# Redesigning a minibinder against an integron cassette protein

Our target is a bacterial integron cassette protein, or possibly one domain of it: MKSSKPGEATSVSVENITPFGIWLYVKDKEYFLNYKDYPYFKDQTLNAIQNVQLLHGFHLYWPELDVDLEIDNLENPEKYPLKYNKQ

We begin from this 87-residue minibinder: QEYLDPEALLRHHKHIMESYYKYYVEEFKKTGDKKLYEEMEEDMKELLKRFGRVLKKHVFGNPELFEELYEIAKEFMEELVEELRKQ

The two are predicted to dock like this:
């Protein structure tokens, strides 16, 4: 039996995929990532969306999608908008 | 495919690199292990590769932003070297 890489945790999972976004559980918290704010996940396969890792306790990584997010993004989404925020 | 703000992508990836720097400084304070430089270098290389793919995927590539993030990664590597010397 091979051990997991350091920094990969089983404390992250995509638990629900809806028409409007995805439900992500990180450690003991639940986050909804809507497709408007996180377009990375729109029209992707279930397998790619569900394949997520938590690296070093802060970095959320989807290897099949090339998506890199932090727990801080999820806690403070207004601080890190991904779309044009033209006034 | 949806377009993302290239400056927002740079800010996101810069912040992830900053979080990696802080993580490695804390690990160095705990262990004194000089191998942490090589580990951080490998992580920075992977983040840069993914950033390049994200730029192509979402903003038609942008070599100037890639070079900007590359220089930021170099600065964090240099900062870690200075922290190693303060031991």
């Amino acid at each position: 039996m091979k051990s997991s890489k350091p920094g990969e945790a089983t404390s992250v999972s995509v638990e629900n995929i809806t028409p409007f976004g995805i439900w992500l559980y990180v450690k003991d918290k639940e986050y909804f990532l809507n497709y408007k704010d996180y377009p990375y996940f729109k029209d992707q396969t279930l397998n790619a969306i569900q394949n997520v890792q938590l690296l070093h306790g802060f970095h959320l990584y989807w290897p099949e999608l090339d998506v890199d997010l932090e727990i801080d993004n999820l806690e403070n989404p207004e601080k890190y908008p991904l779309k044009y925020n033209k006034q | 495919q949806e377009y993302l703000d290239p400056e927002a992508l740079l800010r996101h990836h810069k912040h992830i690199m900053e979080s990696y720097y802080k993580y490695y400084v804390e690990e160095f304070k705990k262990t004194g292990d000089k191998k942490l430089y090589e580990e951080m270098e490998e992580d920075m290389k992977e983040l840069l590769k993914r950033f390049g793919r994200v730029l192509k995927k979402h903003v038609f590539g942008n070599p100037e932003l890639f070079e900007e993030l590359y220089e930021i990664a170099k600065e964090f590597m240099e900062e870690l070297v200075e922290e190693l010397r303060k031991q």

The site on the target runs from a helical patch at Pro39 and Tyr40, past a loop carrying Tyr80, Leu82 and Tyr84, to strands bearing Phe58, His59, Tyr61 and the acidic Asp66, Asp68 and Glu70. The target's His56 lies in a neighbouring loop. The binder meets this surface with its N-terminal loop and two helices.

Every structure and binding change we discuss is a computer prediction, and none has been observed experimentally. Each variant is made by mutating the best design so far and is compared with it.

## The Tyr40 patch and the binder's N-terminus

For His58Tyr, the predicted verdict is a gain over the starting design. This position on the binder's second helix rests against the target's Tyr40 with either side chain, and the larger ring may suit that aromatic neighbour better. Elsewhere, the binder's His12 picks up a hydrogen bond to the target's Asn73. We carry Tyr58 forward.

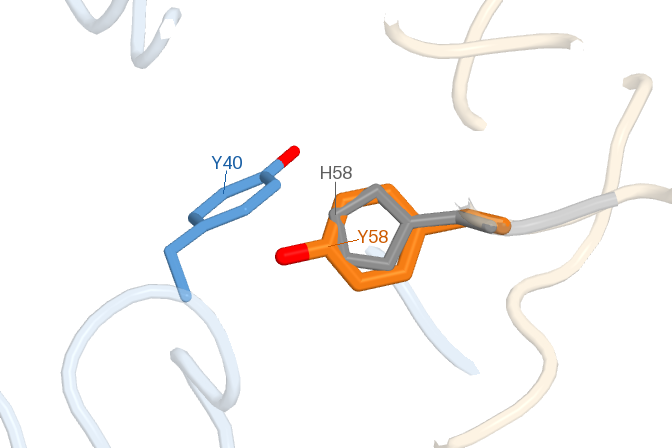
His58Tyr beside the target's Tyr40, with the old side chain gray, the new one orange and target residues blue. These views use one predicted model apiece and draw its polar contacts as dashes; only those that persist from model to model count as bonds in the text.

We examine Gln1Asn next, and the computed result is parity with the best design so far. Neither amide, at the very tip of the binder, keeps hold of the target. The bond from binder His12 to target Asn73 disappears at no evident cost, so it may not explain the earlier gain. Gln1 stays.

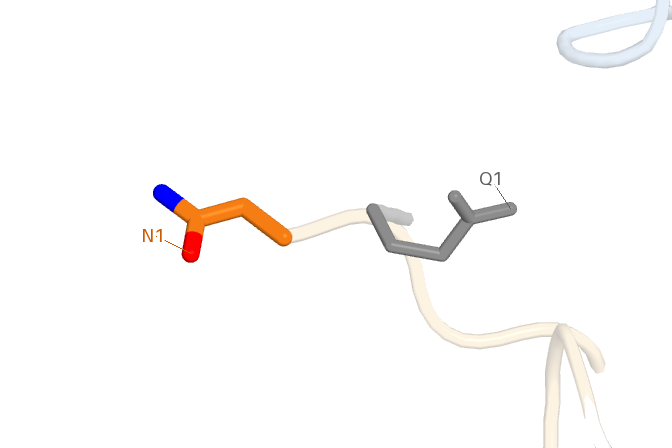
Gln1Asn, with the old binder laid onto the new pose and no target residue near enough to draw.

With Glu2Asn, predicted binding comes out about equal to the best design so far. Both side chains lie against the target's Pro39, a contact that seems not to need a charge. His12 of the binder again lets go of the target's Asn73, and we keep Glu2.

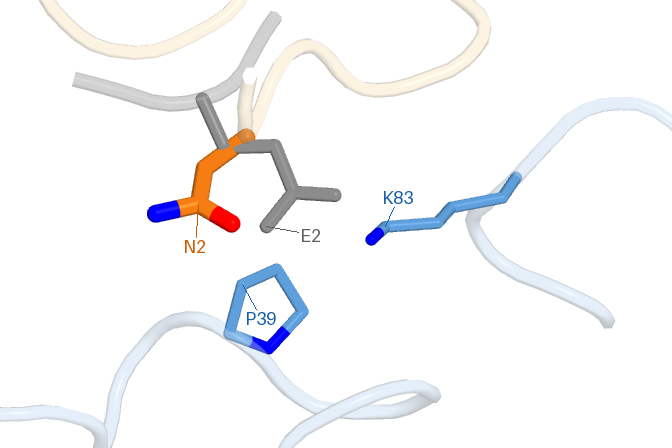
Glu2Asn with the target's Pro39 and Lys83.

## The second helix, across His56 and the acidic strand

Once Asp43Met is made, the binder is expected to grip about as tightly as before. Aspartate and methionine each only graze the target's His56, which may be why such different chemistry matters so little. The binder's His12 loses its bond to target Asn73 here too. Asp43 remains.

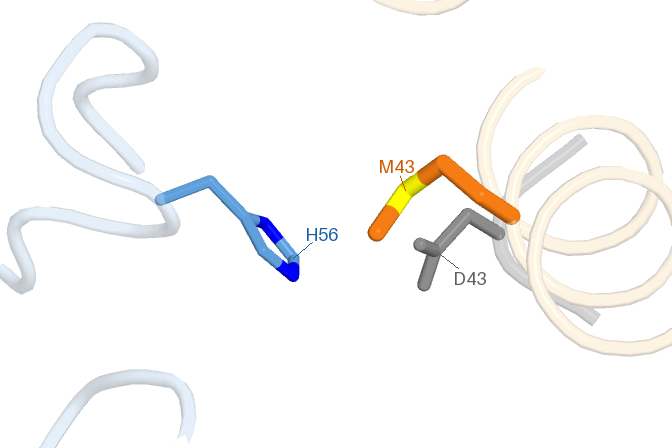
Asp43Met near the target's His56.

Swapping in Arg50Ile leaves an equally good binder in the prediction. The arginine forms a salt bridge with the target's Asp68, hydrogen-bonds to Tyr61 and lies against Tyr61, Asp66 and Asp68. Isoleucine keeps only the packing against Tyr61.

The binder's first helix may compensate: His13 now hydrogen-bonds to target Asp68 and Ile16 reaches target His59, although His15 loses packing against target Glu70 and Asp72. With no net gain, we retain Arg50.

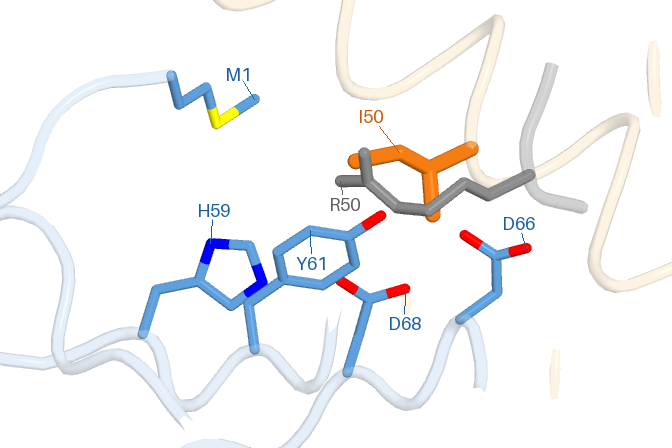
Arg50Ile among target residues including Tyr61, Asp66 and Asp68.

## Around Pro39 and Leu82

The computed verdict on Leu4Met is a loss. Leucine, in the binder's N-terminal loop, touches both Pro39 and Tyr40 of the target, whereas methionine touches only Tyr40. A flexible, unbranched chain may fill this hydrophobic patch less well. Farther off, the binder's His12 loses its bond to target Asn73, and its Arg50 no longer packs against target Asp68. We discard the mutation.

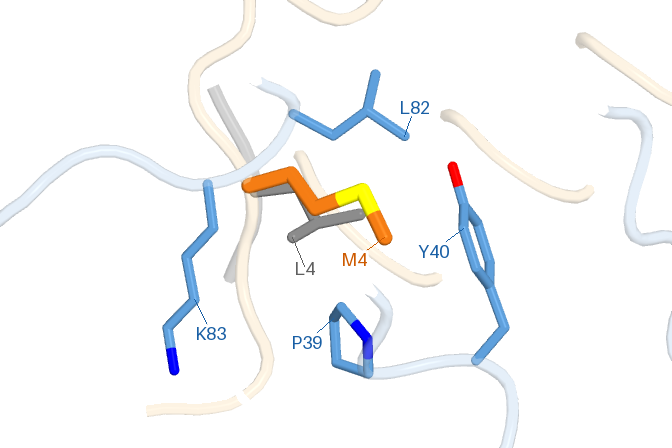
Leu4Met with the target's Pro39, Tyr40, Leu82 and Lys83.

When we examine Ala8Val, the predicted result is a loss relative to the best design so far. From the first helix, either residue meets the target's Leu82. With valine, though, binder Asp5 loses its backbone hydrogen bond to Leu82, binder Leu4 leaves target Pro39, and binder Arg50 loses its hydrogen bond to target Tyr61. The extra bulk plausibly pushes a close fit apart, so Ala8 stays.

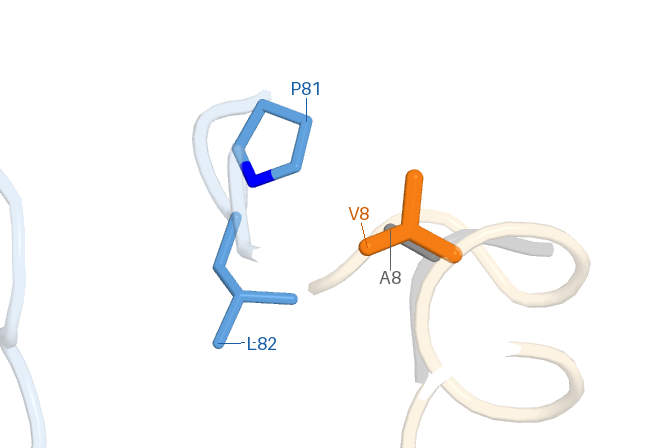
Ala8Val facing the target's Pro81 and Leu82.

## Tyr61 and Asp68

With Arg50Lys, modelled binding comes out weaker than for the best design so far. Lysine preserves the charge but, of the arginine's contacts, keeps only the packing against the target's Tyr61. The binder's Phe51 comes up against target Asp68, while its Asp5 loses the backbone bond to target Leu82.

Isoleucine gave up the same salt bridge without penalty, so that loss alone cannot be the explanation. The difference may be that lysine brings no replacement hydrogen bond to Asp68. We stay with arginine.

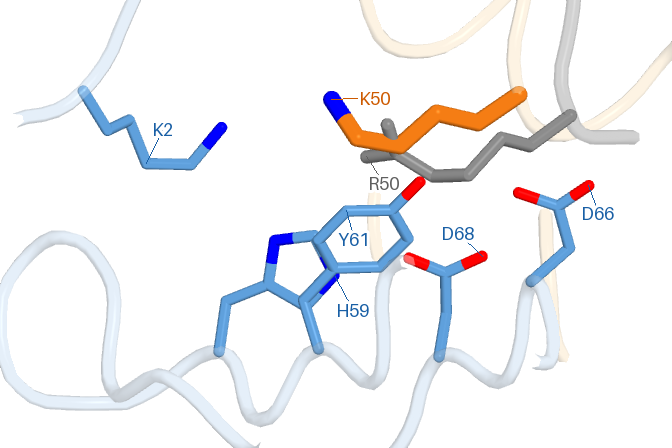
Arg50Lys with target residues including Tyr61, Asp66 and Asp68.

## Along the target's loop from Tyr80 to Tyr84

Once Arg11Asn is made, the predicted grip is about as tight as that of the best design so far. The arginine on the first helix has no lasting contact here, and asparagine merely brushes the target's Tyr80. Little seems to be at stake, and Arg11 is kept.

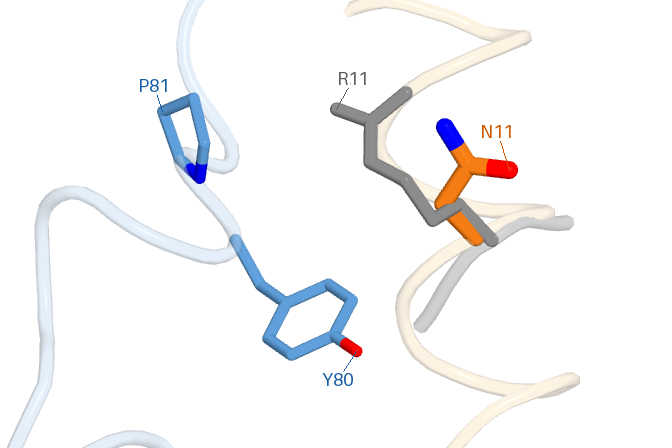
Arg11Asn near the target's Tyr80 and Pro81.

Swapping in Asp5Glu + His13Tyr is expected to leave binding about where it was. Glu5 preserves the backbone hydrogen bond to the target's Leu82 and the packing against Tyr84, but gives up Lys83. Tyr13 lies against the target's Asp68 and hydrogen-bonds to it, where histidine hardly reached. Meanwhile binder Arg53 stops packing against target Asp66. These gains and losses may cancel, and the pair is not adopted.

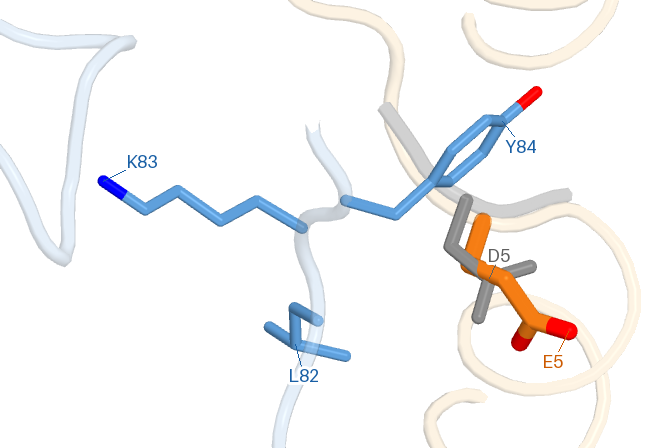
Asp5Glu beside the target's Leu82, Lys83 and Tyr84.

For Leu4Phe, the modelled verdict is neutral. The ring keeps the target's Pro39 and Tyr40 and extends to Leu82. The patch apparently has room for an aromatic side chain, but the wider reach brings no predicted benefit, and Leu4 stays.

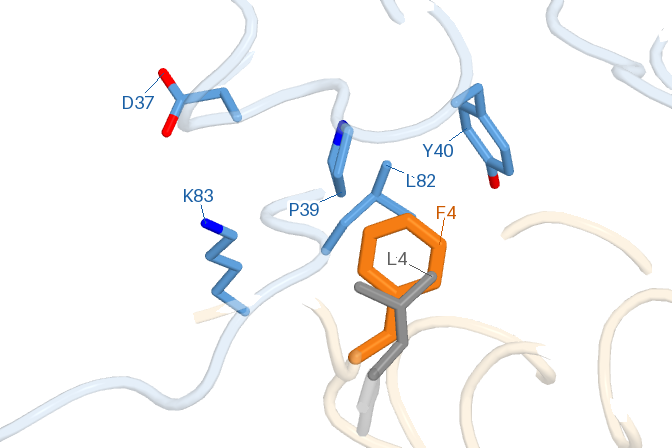
Leu4Phe with target residues including Pro39, Tyr40 and Leu82.

## The first helix and the loop before it

We examine Asp5Glu + Tyr20Thr, and the predicted result is a gain over the best design so far. Asp5 had a backbone bond to the target's Leu82 and packed against Lys83 and Tyr84, while Glu5 only skims Leu82 and Tyr84. Tyr20 lay across the target's His56, Phe58 and His59 and hydrogen-bonded to His59, while threonine just grazes Phe58.

Elsewhere, binder Ile16 gains target His59 and binder Glu2 gains target Lys36. The binder's His15, Tyr23 and Tyr58 lose contacts with the target's Asp72, His56 and Tyr40, respectively. Removing a bulky ring may let the helix settle differently, but the contacts do not really explain the gain. Neither mutation is tested alone, so they share the credit, and both go forward.

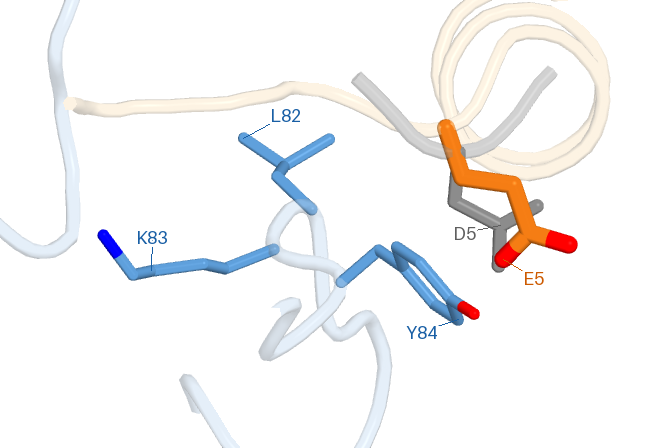
Asp5Glu with the target's Leu82, Lys83 and Tyr84.

With Ile16Glu, predicted binding comes out far weaker than for the best design so far. The isoleucine nestles against the target's His59, Asp68, Leu69 and Glu70. Glutamate holds on only to His59, adding a hydrogen bond there, and puts a negative charge close to Glu70. Repulsion and lost packing probably outweigh the new bond. Binder Glu2 also leaves target Lys36. We keep Ile16.

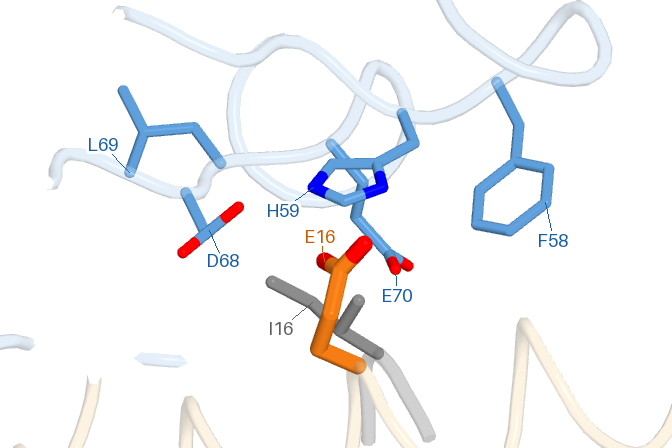
Ile16Glu among the target's Phe58, His59, Asp68, Leu69 and Glu70.

Once Tyr3Asp + His15Arg is made, the binder is computed to grip more loosely. Tyr3 lightly touches the target's Leu82, Lys83 and Tyr84, and aspartate loses even that. His15 packs against and hydrogen-bonds to both Glu70 and Tyr80 of the target, whereas arginine only leans on Tyr80. A positive charge looks attractive near Glu70, yet no salt bridge forms. The lost hydrogen bonds are a plausible cause, though we cannot separate the two mutations. Both are dropped.

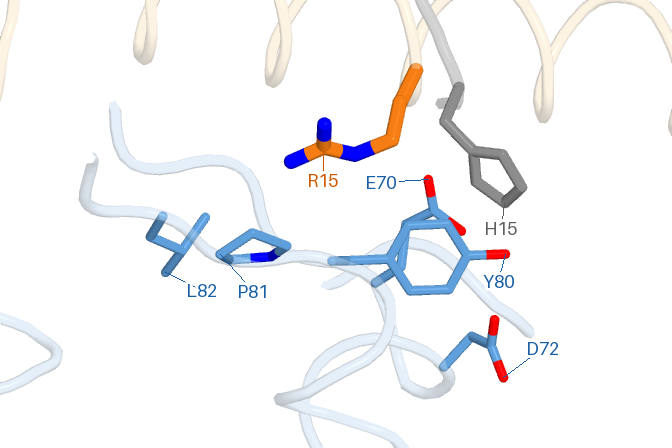
His15Arg with target residues including Glu70 and Tyr80.

## Pro39, Tyr40 and Leu82

Swapping in Leu4Ile gives a stronger binder in the prediction. By this stage leucine already touches the target's Pro39, Tyr40 and Leu82, and isoleucine touches the same residues, while binder Glu2 loses target Lys36. The contacts do not account for the gain, though branching nearer the backbone may improve the fit or steady the loop. We carry Ile4 forward.

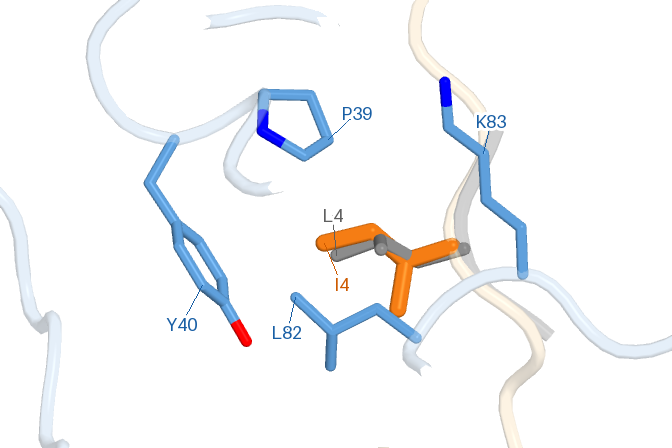
Leu4Ile with the target's Pro39, Tyr40, Leu82 and Lys83.

## The connecting loop and the Phe58 side of the site

On Asp33Leu, the predicted verdict is a loss. Neither residue, in the loop joining the interface helices, stays in contact with the target, and the only contact lost is binder Arg50's packing against target Asp66. That explains little, but leucine may suit this loop less well than aspartate does. Asp33 stays.

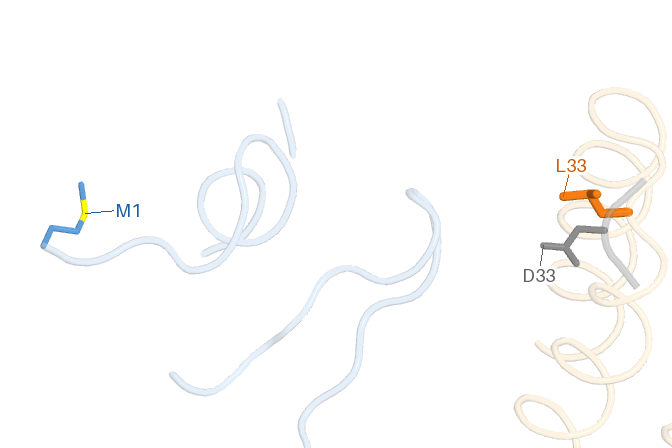
Asp33Leu with the target's Met1.

When we examine Ser19Ala + Tyr24Arg, the computed result is a large loss relative to the best design so far. Ala19 still meets the target's Phe58, but lacks the hydroxyl with which serine bonds to Glu70. Tyr24 rests on the target's His56, which arginine scarcely reaches.

On the second helix, the binder's Asp43, Leu47 and Arg50 lose contacts with the target's His56, Asp68 and Asp66, respectively. Binder Tyr23 gains target Phe58, and binder Lys57 bonds to the backbone of target Leu65, but these evidently do not compensate. Either mutation could be responsible, and we keep neither.

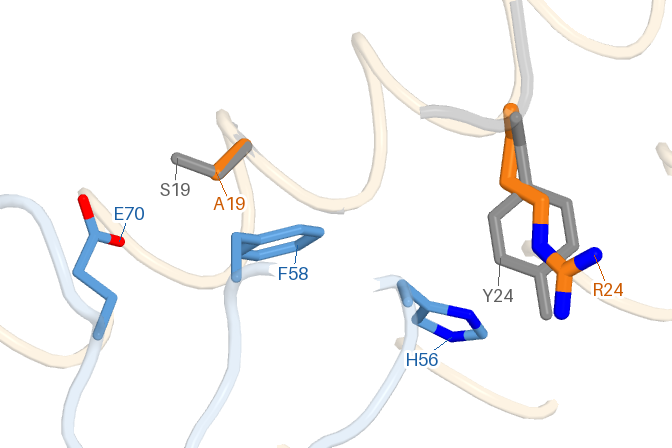
Ser19Ala + Tyr24Arg with the target's His56, Phe58 and Glu70.

## What this target wants from a binder

The best design overall carries Leu4Ile + Asp5Glu + Tyr20Thr + His58Tyr. It is predicted to bind far better than the starting design, with a confidently modelled interface.

Here is its sequence: QEYIEPEALLRHHKHIMESTYKYYVEEFKKTGDKKLYEEMEEDMKELLKRFGRVLKKYVFGNPELFEELYEIAKEFMEELVEELRKQ

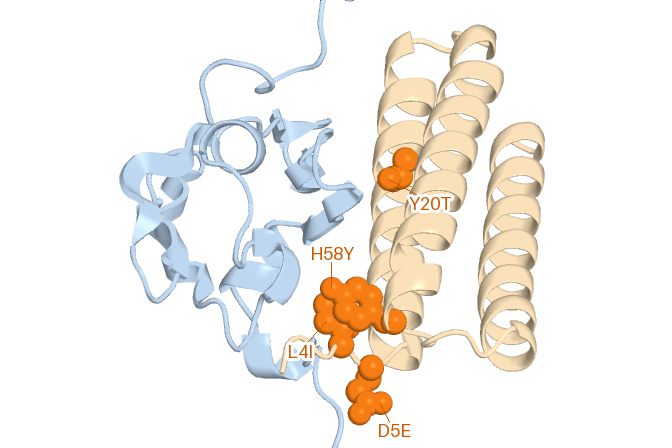
The whole final complex, with the target pale blue, the binder pale orange and the side chains that differ from the start as orange spheres.

At the target's Pro39, Tyr40 and Leu82, the predictions favor a branched hydrophobic residue at binder position 4, with isoleucine ahead of leucine, phenylalanine tolerated and methionine worse. Position 8 does better small, as alanine. In the final model, the binder's Glu5 makes the backbone bond to target Leu82, and its His12 bonds to target Asn73 and the backbone of Tyr80.

Around the target's Glu70, the predictions favor hydrophobic Ile16 flanked by the hydrogen-bonding His15 and Ser19, with Tyr24 resting on the target's His56. Of these binder residues, only Ile16 is tested alone. On the second helix, Arg50 and Arg53 pair with the target's Asp68 and Asp66, although isoleucine does about as well at position 50. Tyr58 and the combination of Glu5 with Thr20 are also favored, even though neither Tyr58 nor Thr20 holds a steady target contact in the end.

The predictions argue most strongly against an acid at binder position 16 and against replacing Ser19 and Tyr24 together. They also disfavor valine at 8, lysine at 50, leucine at 33 and the pairing of Asp3 with Arg15. Acidic as the site is, simply offering it a positive charge is not enough: the predictions favor side chains whose shape also fits the place.